# Fitting a nanobody to a DUF2969 domain

The surface this nanobody covers is an exposed β-strand and a neighbouring helix on a DUF2969 domain-containing protein from Lactobacillaceae. Acidic and hydrophobic side chains lie close together there, and the strand's backbone is open to hydrogen bonding. None of the binders described here has been made or assayed, so all structures and binding effects are predictions.

Target sequence: MRKKNQNFDVDLVEGDKQIQVLVDKKPVGHIEQADRGFVGYFGQQAVINQAKNQDEALQAILASFNLYQ

Starting nanobody: EVQLLESGGGEVQPGGSLRLSCAASGFTISSYAMSWYRQAPGKQREWVSTILRSGNTLYAESVKGRFTISRDNAKNTLYLQMSSLRAEDTAVYYCATNLGPLIRLSPNGYDYWGQGTLVTVKP

Backbone model:
Amino acid sequence: MRKKNQNFDVDLVEGDKQIQVLVDKKPVGHIEQADRGFVGYFGQQAVINQAKNQDEALQAILASFNLYQ
Amino acid sequence: EVQLLESGGGEVQPGGSLRLSCAASGFTISSYAMSWYRQAPGKQREWVSTILRSGNTLYAESVKGRFTISRDNAKNTLYLQMSSLRAEDTAVYYCATNLGPLIRLSPNGYDYWGQGTLVTVKP
């Protein structure tokens, strides 16, 4: 994980049923609660299906964003 | 008038623990996401932790497993329980909010900040 690529700005928007994830003010994905944990989406792709908490889902989304760069 | 007032900072030995408090007035703390930031001397302010309106929590990688954010809605107070403290945790700690659904995890400013409380981890 390169230090220069980790200086992006992350924002979250907490909604009723999901948390939208933005990087440098652009939507990159979202987090939803499901029956067996949290689901993290990078774009429309679920990149983690059973995160134990929202933080784990967020990190999976950011890891996917970082690989796409 | 919205105010955030931090307290609980002080000097502590490595491996020690402290609990920071952020007393909020002028709004209901459980209605909004609340965050902790810290700024070490000569460094940029960095995000530490957020408690969401839902009660779910997020942590910077550098503090996971050592710090716990919480709130007491009856006292309208945000907390940061810090344990296993290290020299690199020395900083002024701030609580912050935007009074809205937007949560910033970057060093960019929020609309509302406390005055800060100093934590010093001594050798």

Numbering is sequential along each chain, with no antibody scheme, and residues belong to the binder unless marked as the target's. At the start, CDR3 residues P101, I103 and L105 pair backbone to backbone with target E14, L12 and V10. CDR2 meets target E14, Q54 and D55, and framework K64 forms a salt bridge with target D55. Each candidate is compared with the template, the best design up to that point.

## 1. R104H

R104H leaves predicted binding essentially unchanged. In CDR3, arginine packs against target D11 and forms a salt bridge with it, but also lies near the like charge of target K25. Histidine trades all this for a hydrogen bond to target D11, so loss and relief may cancel. The template keeps arginine.

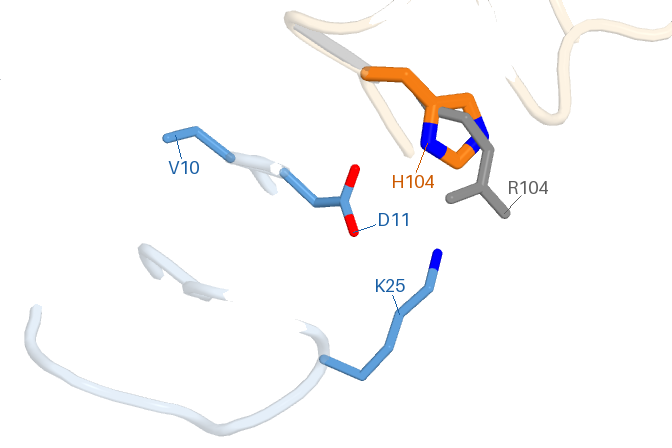
R104H, with the old side chain gray, the new one orange, and target V10, D11 and K25 blue. Each close-up shows one of several predicted models, with close polar atoms joined by dashes; the text counts only contacts that most of the models share.

## 2. R53K

With R53K, computed binding stays about level, and the mutation is not retained. This CDR2 residue hydrogen-bonds to target E14 through its backbone, which either side chain allows.

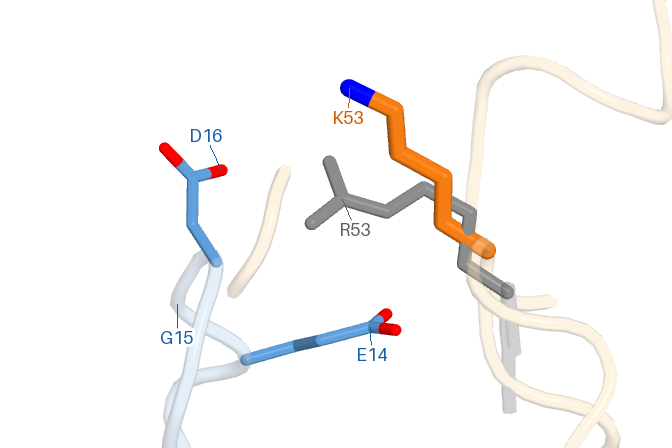
R53K beside target E14, G15 and D16.

## 3. P107F

The P107F candidate is predicted to bind about as well as the template. Neither proline nor phenylalanine makes a lasting target contact from this CDR3 position, and proline stays.

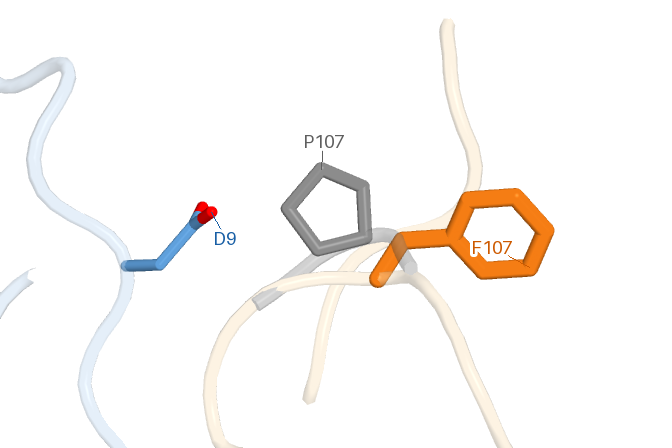
P107F shown with target D9.

## 4. I103V

Predicted binding is improved by I103V, which enters the template. Valine preserves the backbone hydrogen bond with target L12, although isoleucine's packing against that residue is lost here. The contacts do not explain the gain; possibly the smaller β-branched side chain fits the paired strands more easily.

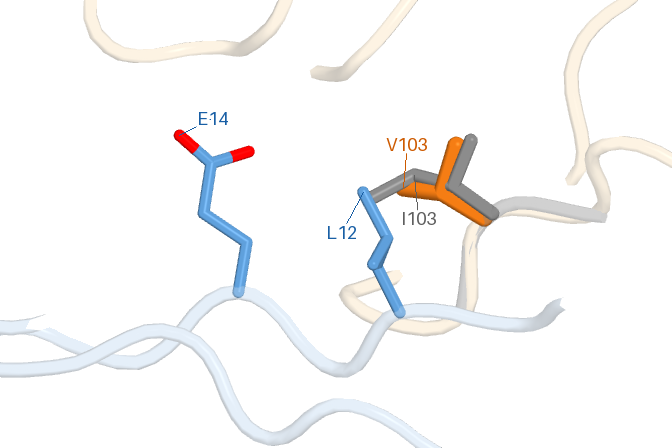
I103V next to target L12 and E14.

## 5. P101S

P101S makes no appreciable difference to computed binding. Serine maintains the main-chain hydrogen bond with target E14, proline's only steady contact in this template. The mutation is not carried forward.

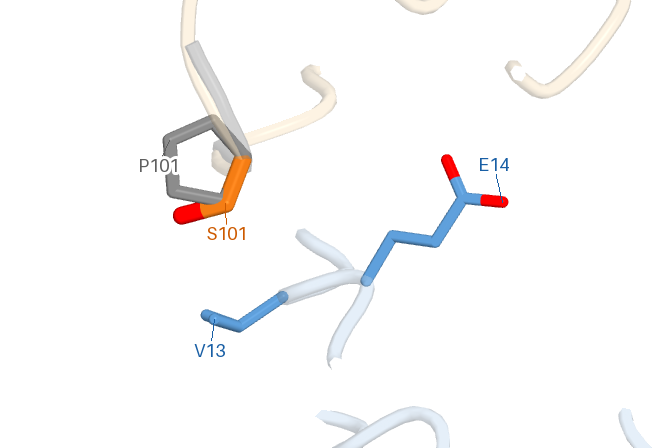
P101S alongside target V13 and E14.

## 6. L52N

Computed binding goes down sharply with L52N. In CDR2, leucine rests against target E14, whereas the asparagine candidate has no reliably placed complex. A polar amide is probably a poor substitute for leucine's nonpolar surface, despite their similar size.

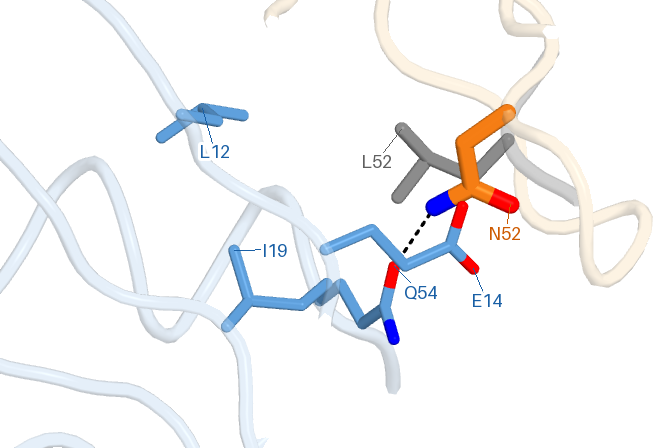
L52N among target L12, E14, I19 and Q54.

## 7. R104H

On the template containing V103, R104H is predicted to bind better and is adopted. As before, a hydrogen bond to target D11 replaces the salt bridge and packing, and the charge near target K25 disappears. Only I103V separates this candidate from the first, suggesting that the neighbouring side chain affects the value of the exchange.

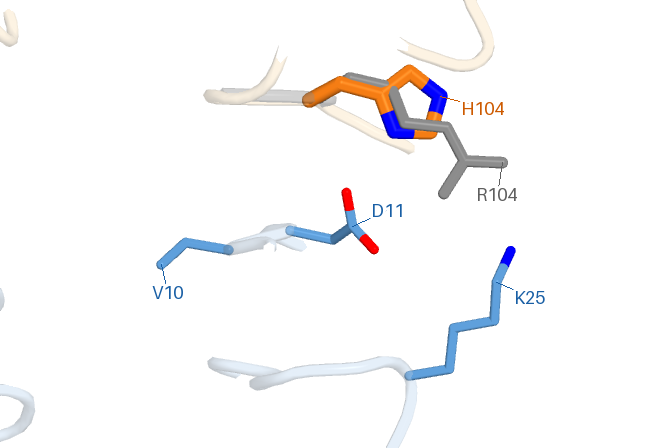
R104H with target V10, D11 and K25.

## 8. L102I

L102I reduces predicted binding. Both isomers only graze target D11, L12 and V13, and a hydrogen bond gained between S54 and target E14 does not compensate. The cost may lie in the shape of CDR3, since the contacts offer no explanation.

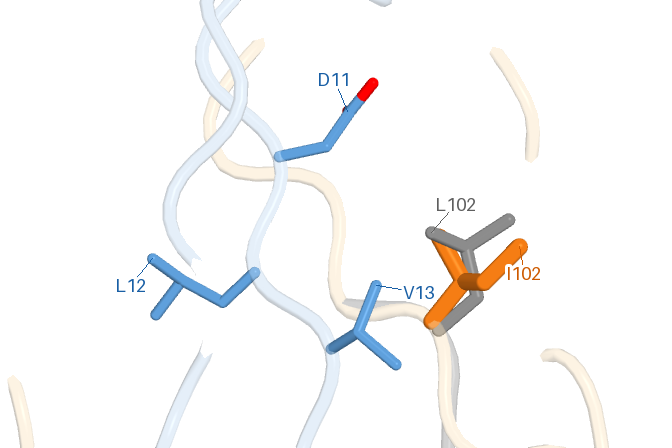
L102I opposite target D11, L12 and V13.

## 9. P101M

The P101M candidate is predicted to bind far worse. The backbone hydrogen bond with target E14 survives, so direct contacts do not account for the drop. A long, flexible side chain may suit this spot less well than proline's compact ring.

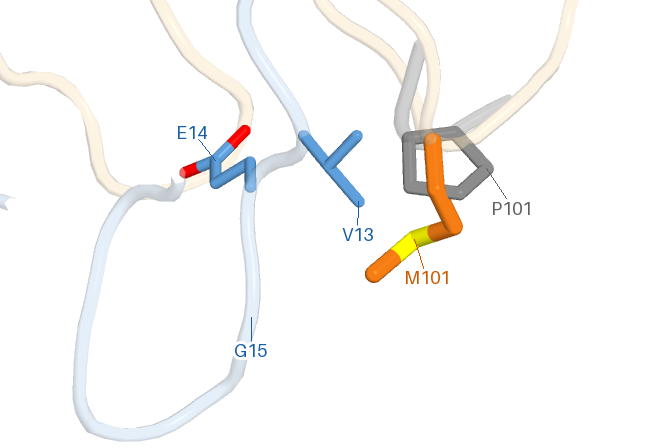
P101M near target V13, E14 and G15.

## 10. P101K

With P101K, computed binding goes down. Backbone pairing with target E14 persists, and R53 even gains packing and a salt bridge there. Adding positive charge beside an acidic residue apparently fails to make up for removing proline.

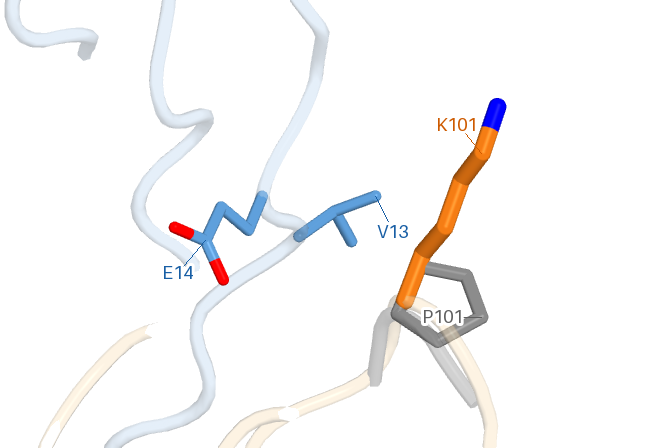
P101K beside target V13 and E14.

## 11. S106H

Computed binding goes up with S106H, and this candidate becomes the template. Like serine, histidine lies against target D9, but it also reaches target D11 with a hydrogen bond, a plausible source of the gain. Elsewhere, V103 picks up packing against target E14, while S54 loses its backbone hydrogen bond to that residue.

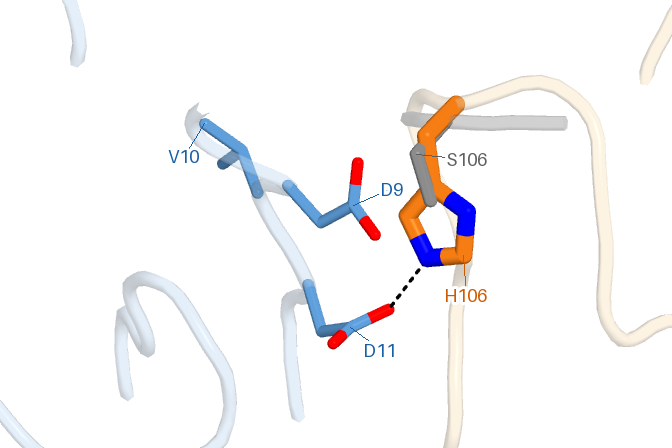
S106H along target D9, V10 and D11.

## 12. L52H

Predicted binding is greatly reduced by L52H. The template's leucine contacts target E14, but with histidine no dependable binding arrangement emerges. As with asparagine, a polar group seems ill suited to this position.

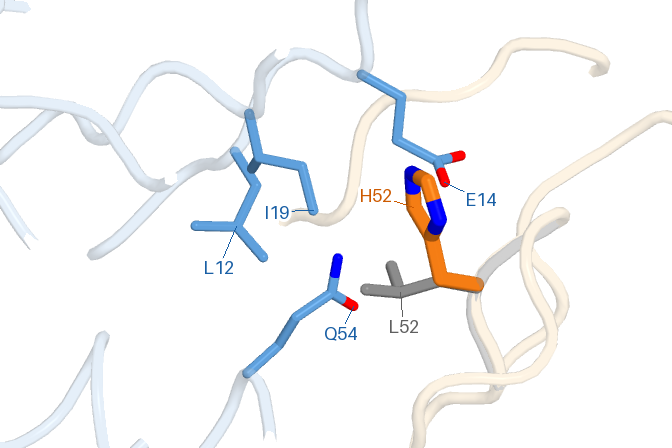
L52H overlaid on the template's pose, with target L12, E14, I19 and Q54.

## 13. P101S

Made on the template containing H104 and H106, P101S lowers computed binding. Proline now packs against target V13 and E14, and serine retains only the backbone hydrogen bond. R53 also loses its hydrogen bond to the target G15 backbone, and V103 its contact with target E14. A previously neutral mutation probably becomes costly because there is now more packing to lose.

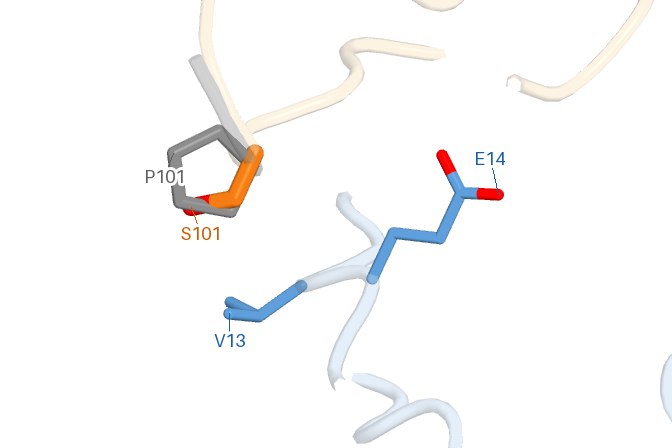
P101S with target V13 and E14.

## 14. L52W

L52W is predicted to bind much worse. Where leucine touches target E14, tryptophan spreads across target L12, E14 and I19 and hydrogen-bonds to target Q54, which binder L58 now also contacts. However, hydrogen bonds from R53 to target G15 and from N56 to target Q54 disappear, as does the packing V103 has by now made with target L12. The bulky ring appears to win contacts at its neighbours' expense.

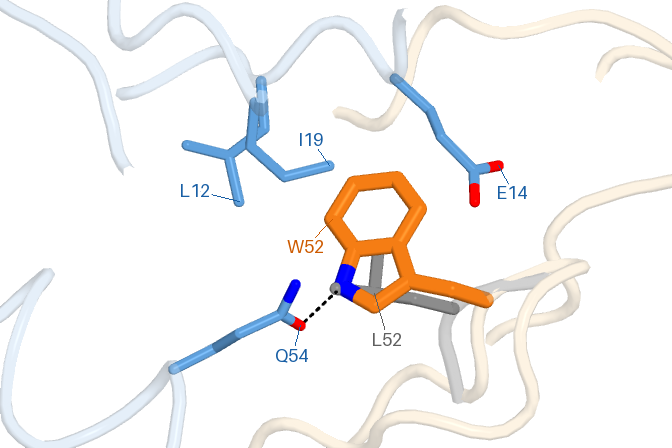
L52W amid target L12, E14, I19 and Q54.

## 15. H106N

H106N brings a large fall in computed binding. Asparagine stays against target D9 and hydrogen-bonds to it instead of target D11. R53 and S54 gain polar contacts with target E14, but V103 loses packing on target L12 and E14, and L105 on target L12. The shorter side chain may shift CDR3 off its hydrophobic footing.

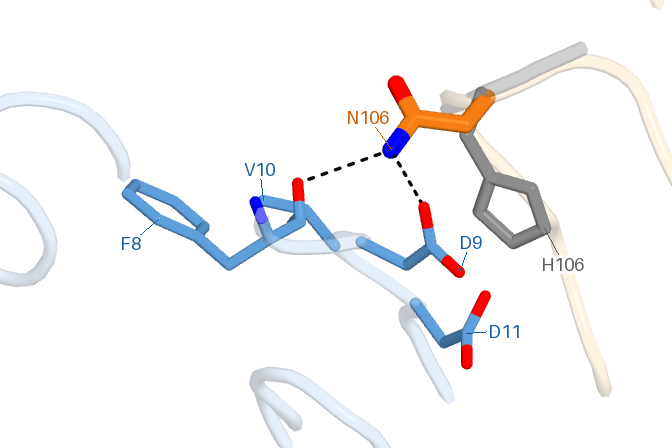
H106N near target F8, D9, V10 and D11.

## 16. A33H

For A33H, predicted binding is strongly reduced. This CDR1 alanine only brushes target E14, and the histidine candidate cannot be positioned on the target with confidence. There may be too little room for a ring.

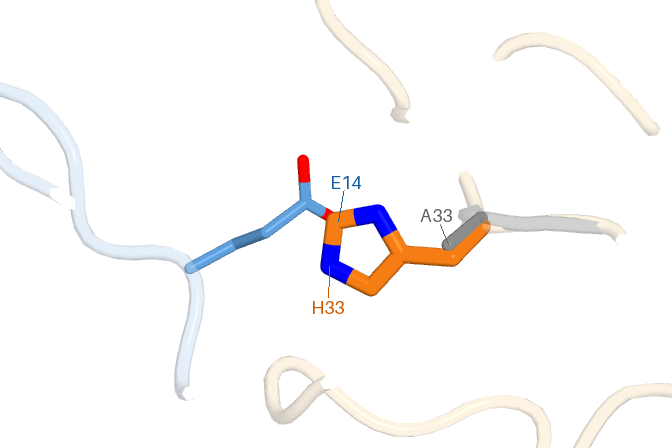
A33H superimposed on the template's pose, beside target E14.

## 17. L58Y

L58Y improves predicted binding and joins the template. In CDR2, leucine contacts only target D55, whereas tyrosine packs against target L12, Q54, D55 and L58 and hydrogen-bonds to target Q54. Its ring and hydroxyl probably help by spanning strand and helix.

Nearby, L52 gains contact with target I19, and S54 gains hydrogen bonds to target E14. The hydrogen bonds from R53 to target G15 and from N56 to target Q54 are lost, along with V103's packing on target E14.

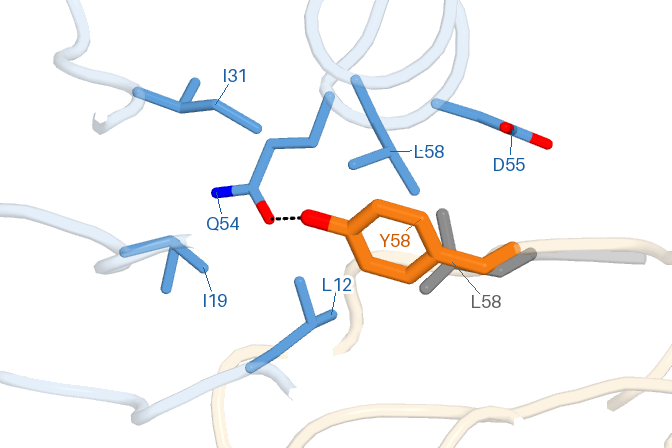
Binder L58Y with target L12, I19, I31, Q54, D55 and L58.

## 18. L102N

Computed binding drops steeply with L102N. Leucine makes only glancing contact with target D11, L12 and V13, yet asparagine leaves the modelled complex uncertain. Together with L102I, this suggests that leucine supports the conformation of CDR3.

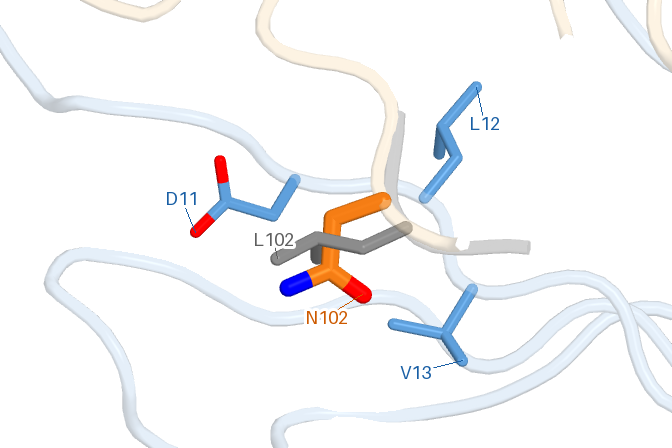
L102N across from target D11, L12 and V13.

## 19. H106K

The H106K candidate is predicted to bind far worse. Lysine still lies against target D9 but lacks the hydrogen bond to target D11. Serine and asparagine lack it too, so that bond seems to matter more than a positive charge near these aspartates.

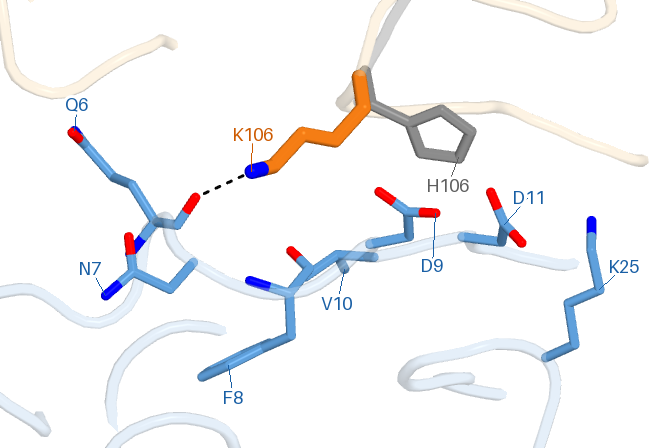
H106K with nearby target residues, including D9, D11 and K25.

## What the target asks of a binder

The best design carries L58Y/I103V/R104H/S106H. It is predicted to bind far better than the starting nanobody, with a confidently modelled interface.

Final nanobody: EVQLLESGGGEVQPGGSLRLSCAASGFTISSYAMSWYRQAPGKQREWVSTILRSGNTYYAESVKGRFTISRDNAKNTLYLQMSSLRAEDTAVYYCATNLGPLVHLHPNGYDYWGQGTLVTVKP

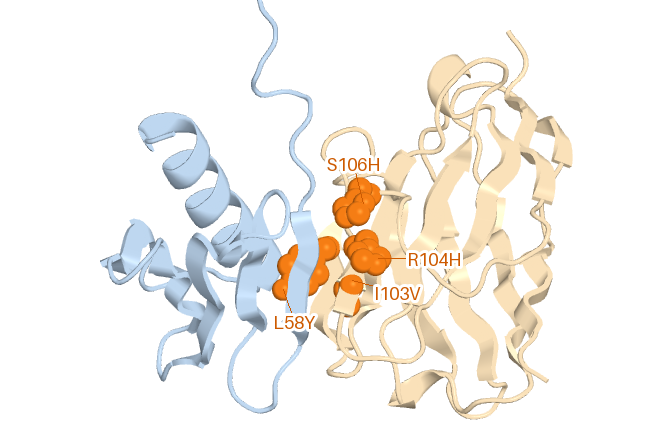
The final complex, with the target pale blue, the binder pale orange and the mutated side chains as orange spheres.

The predictions favor a CDR3 that pairs with the target strand through the backbones of positions 101, 103 and 105. Proline suits 101, leucine suits 102, and the nonpolar V103 and L105 together cover target L12 and V10. In this setting, histidines at 104 and 106, both hydrogen-bonded to target D11, are preferred to arginine and lysine respectively.

In CDR2, the models favor a medium-sized hydrophobic leucine at 52, against target E14 and I19, and a hydrogen-bonding aromatic tyrosine at 58, against the helix. R53 and S54 hydrogen-bond to target E14, while K64 and the Y59 backbone engage target D55.

The predictions argue against polar or bulky residues at 52, histidine at 33, and the tested replacements for P101, L102 and H106. They also suggest judging each mutation in its current template, because a neutral change can become helpful or harmful once its neighbours change.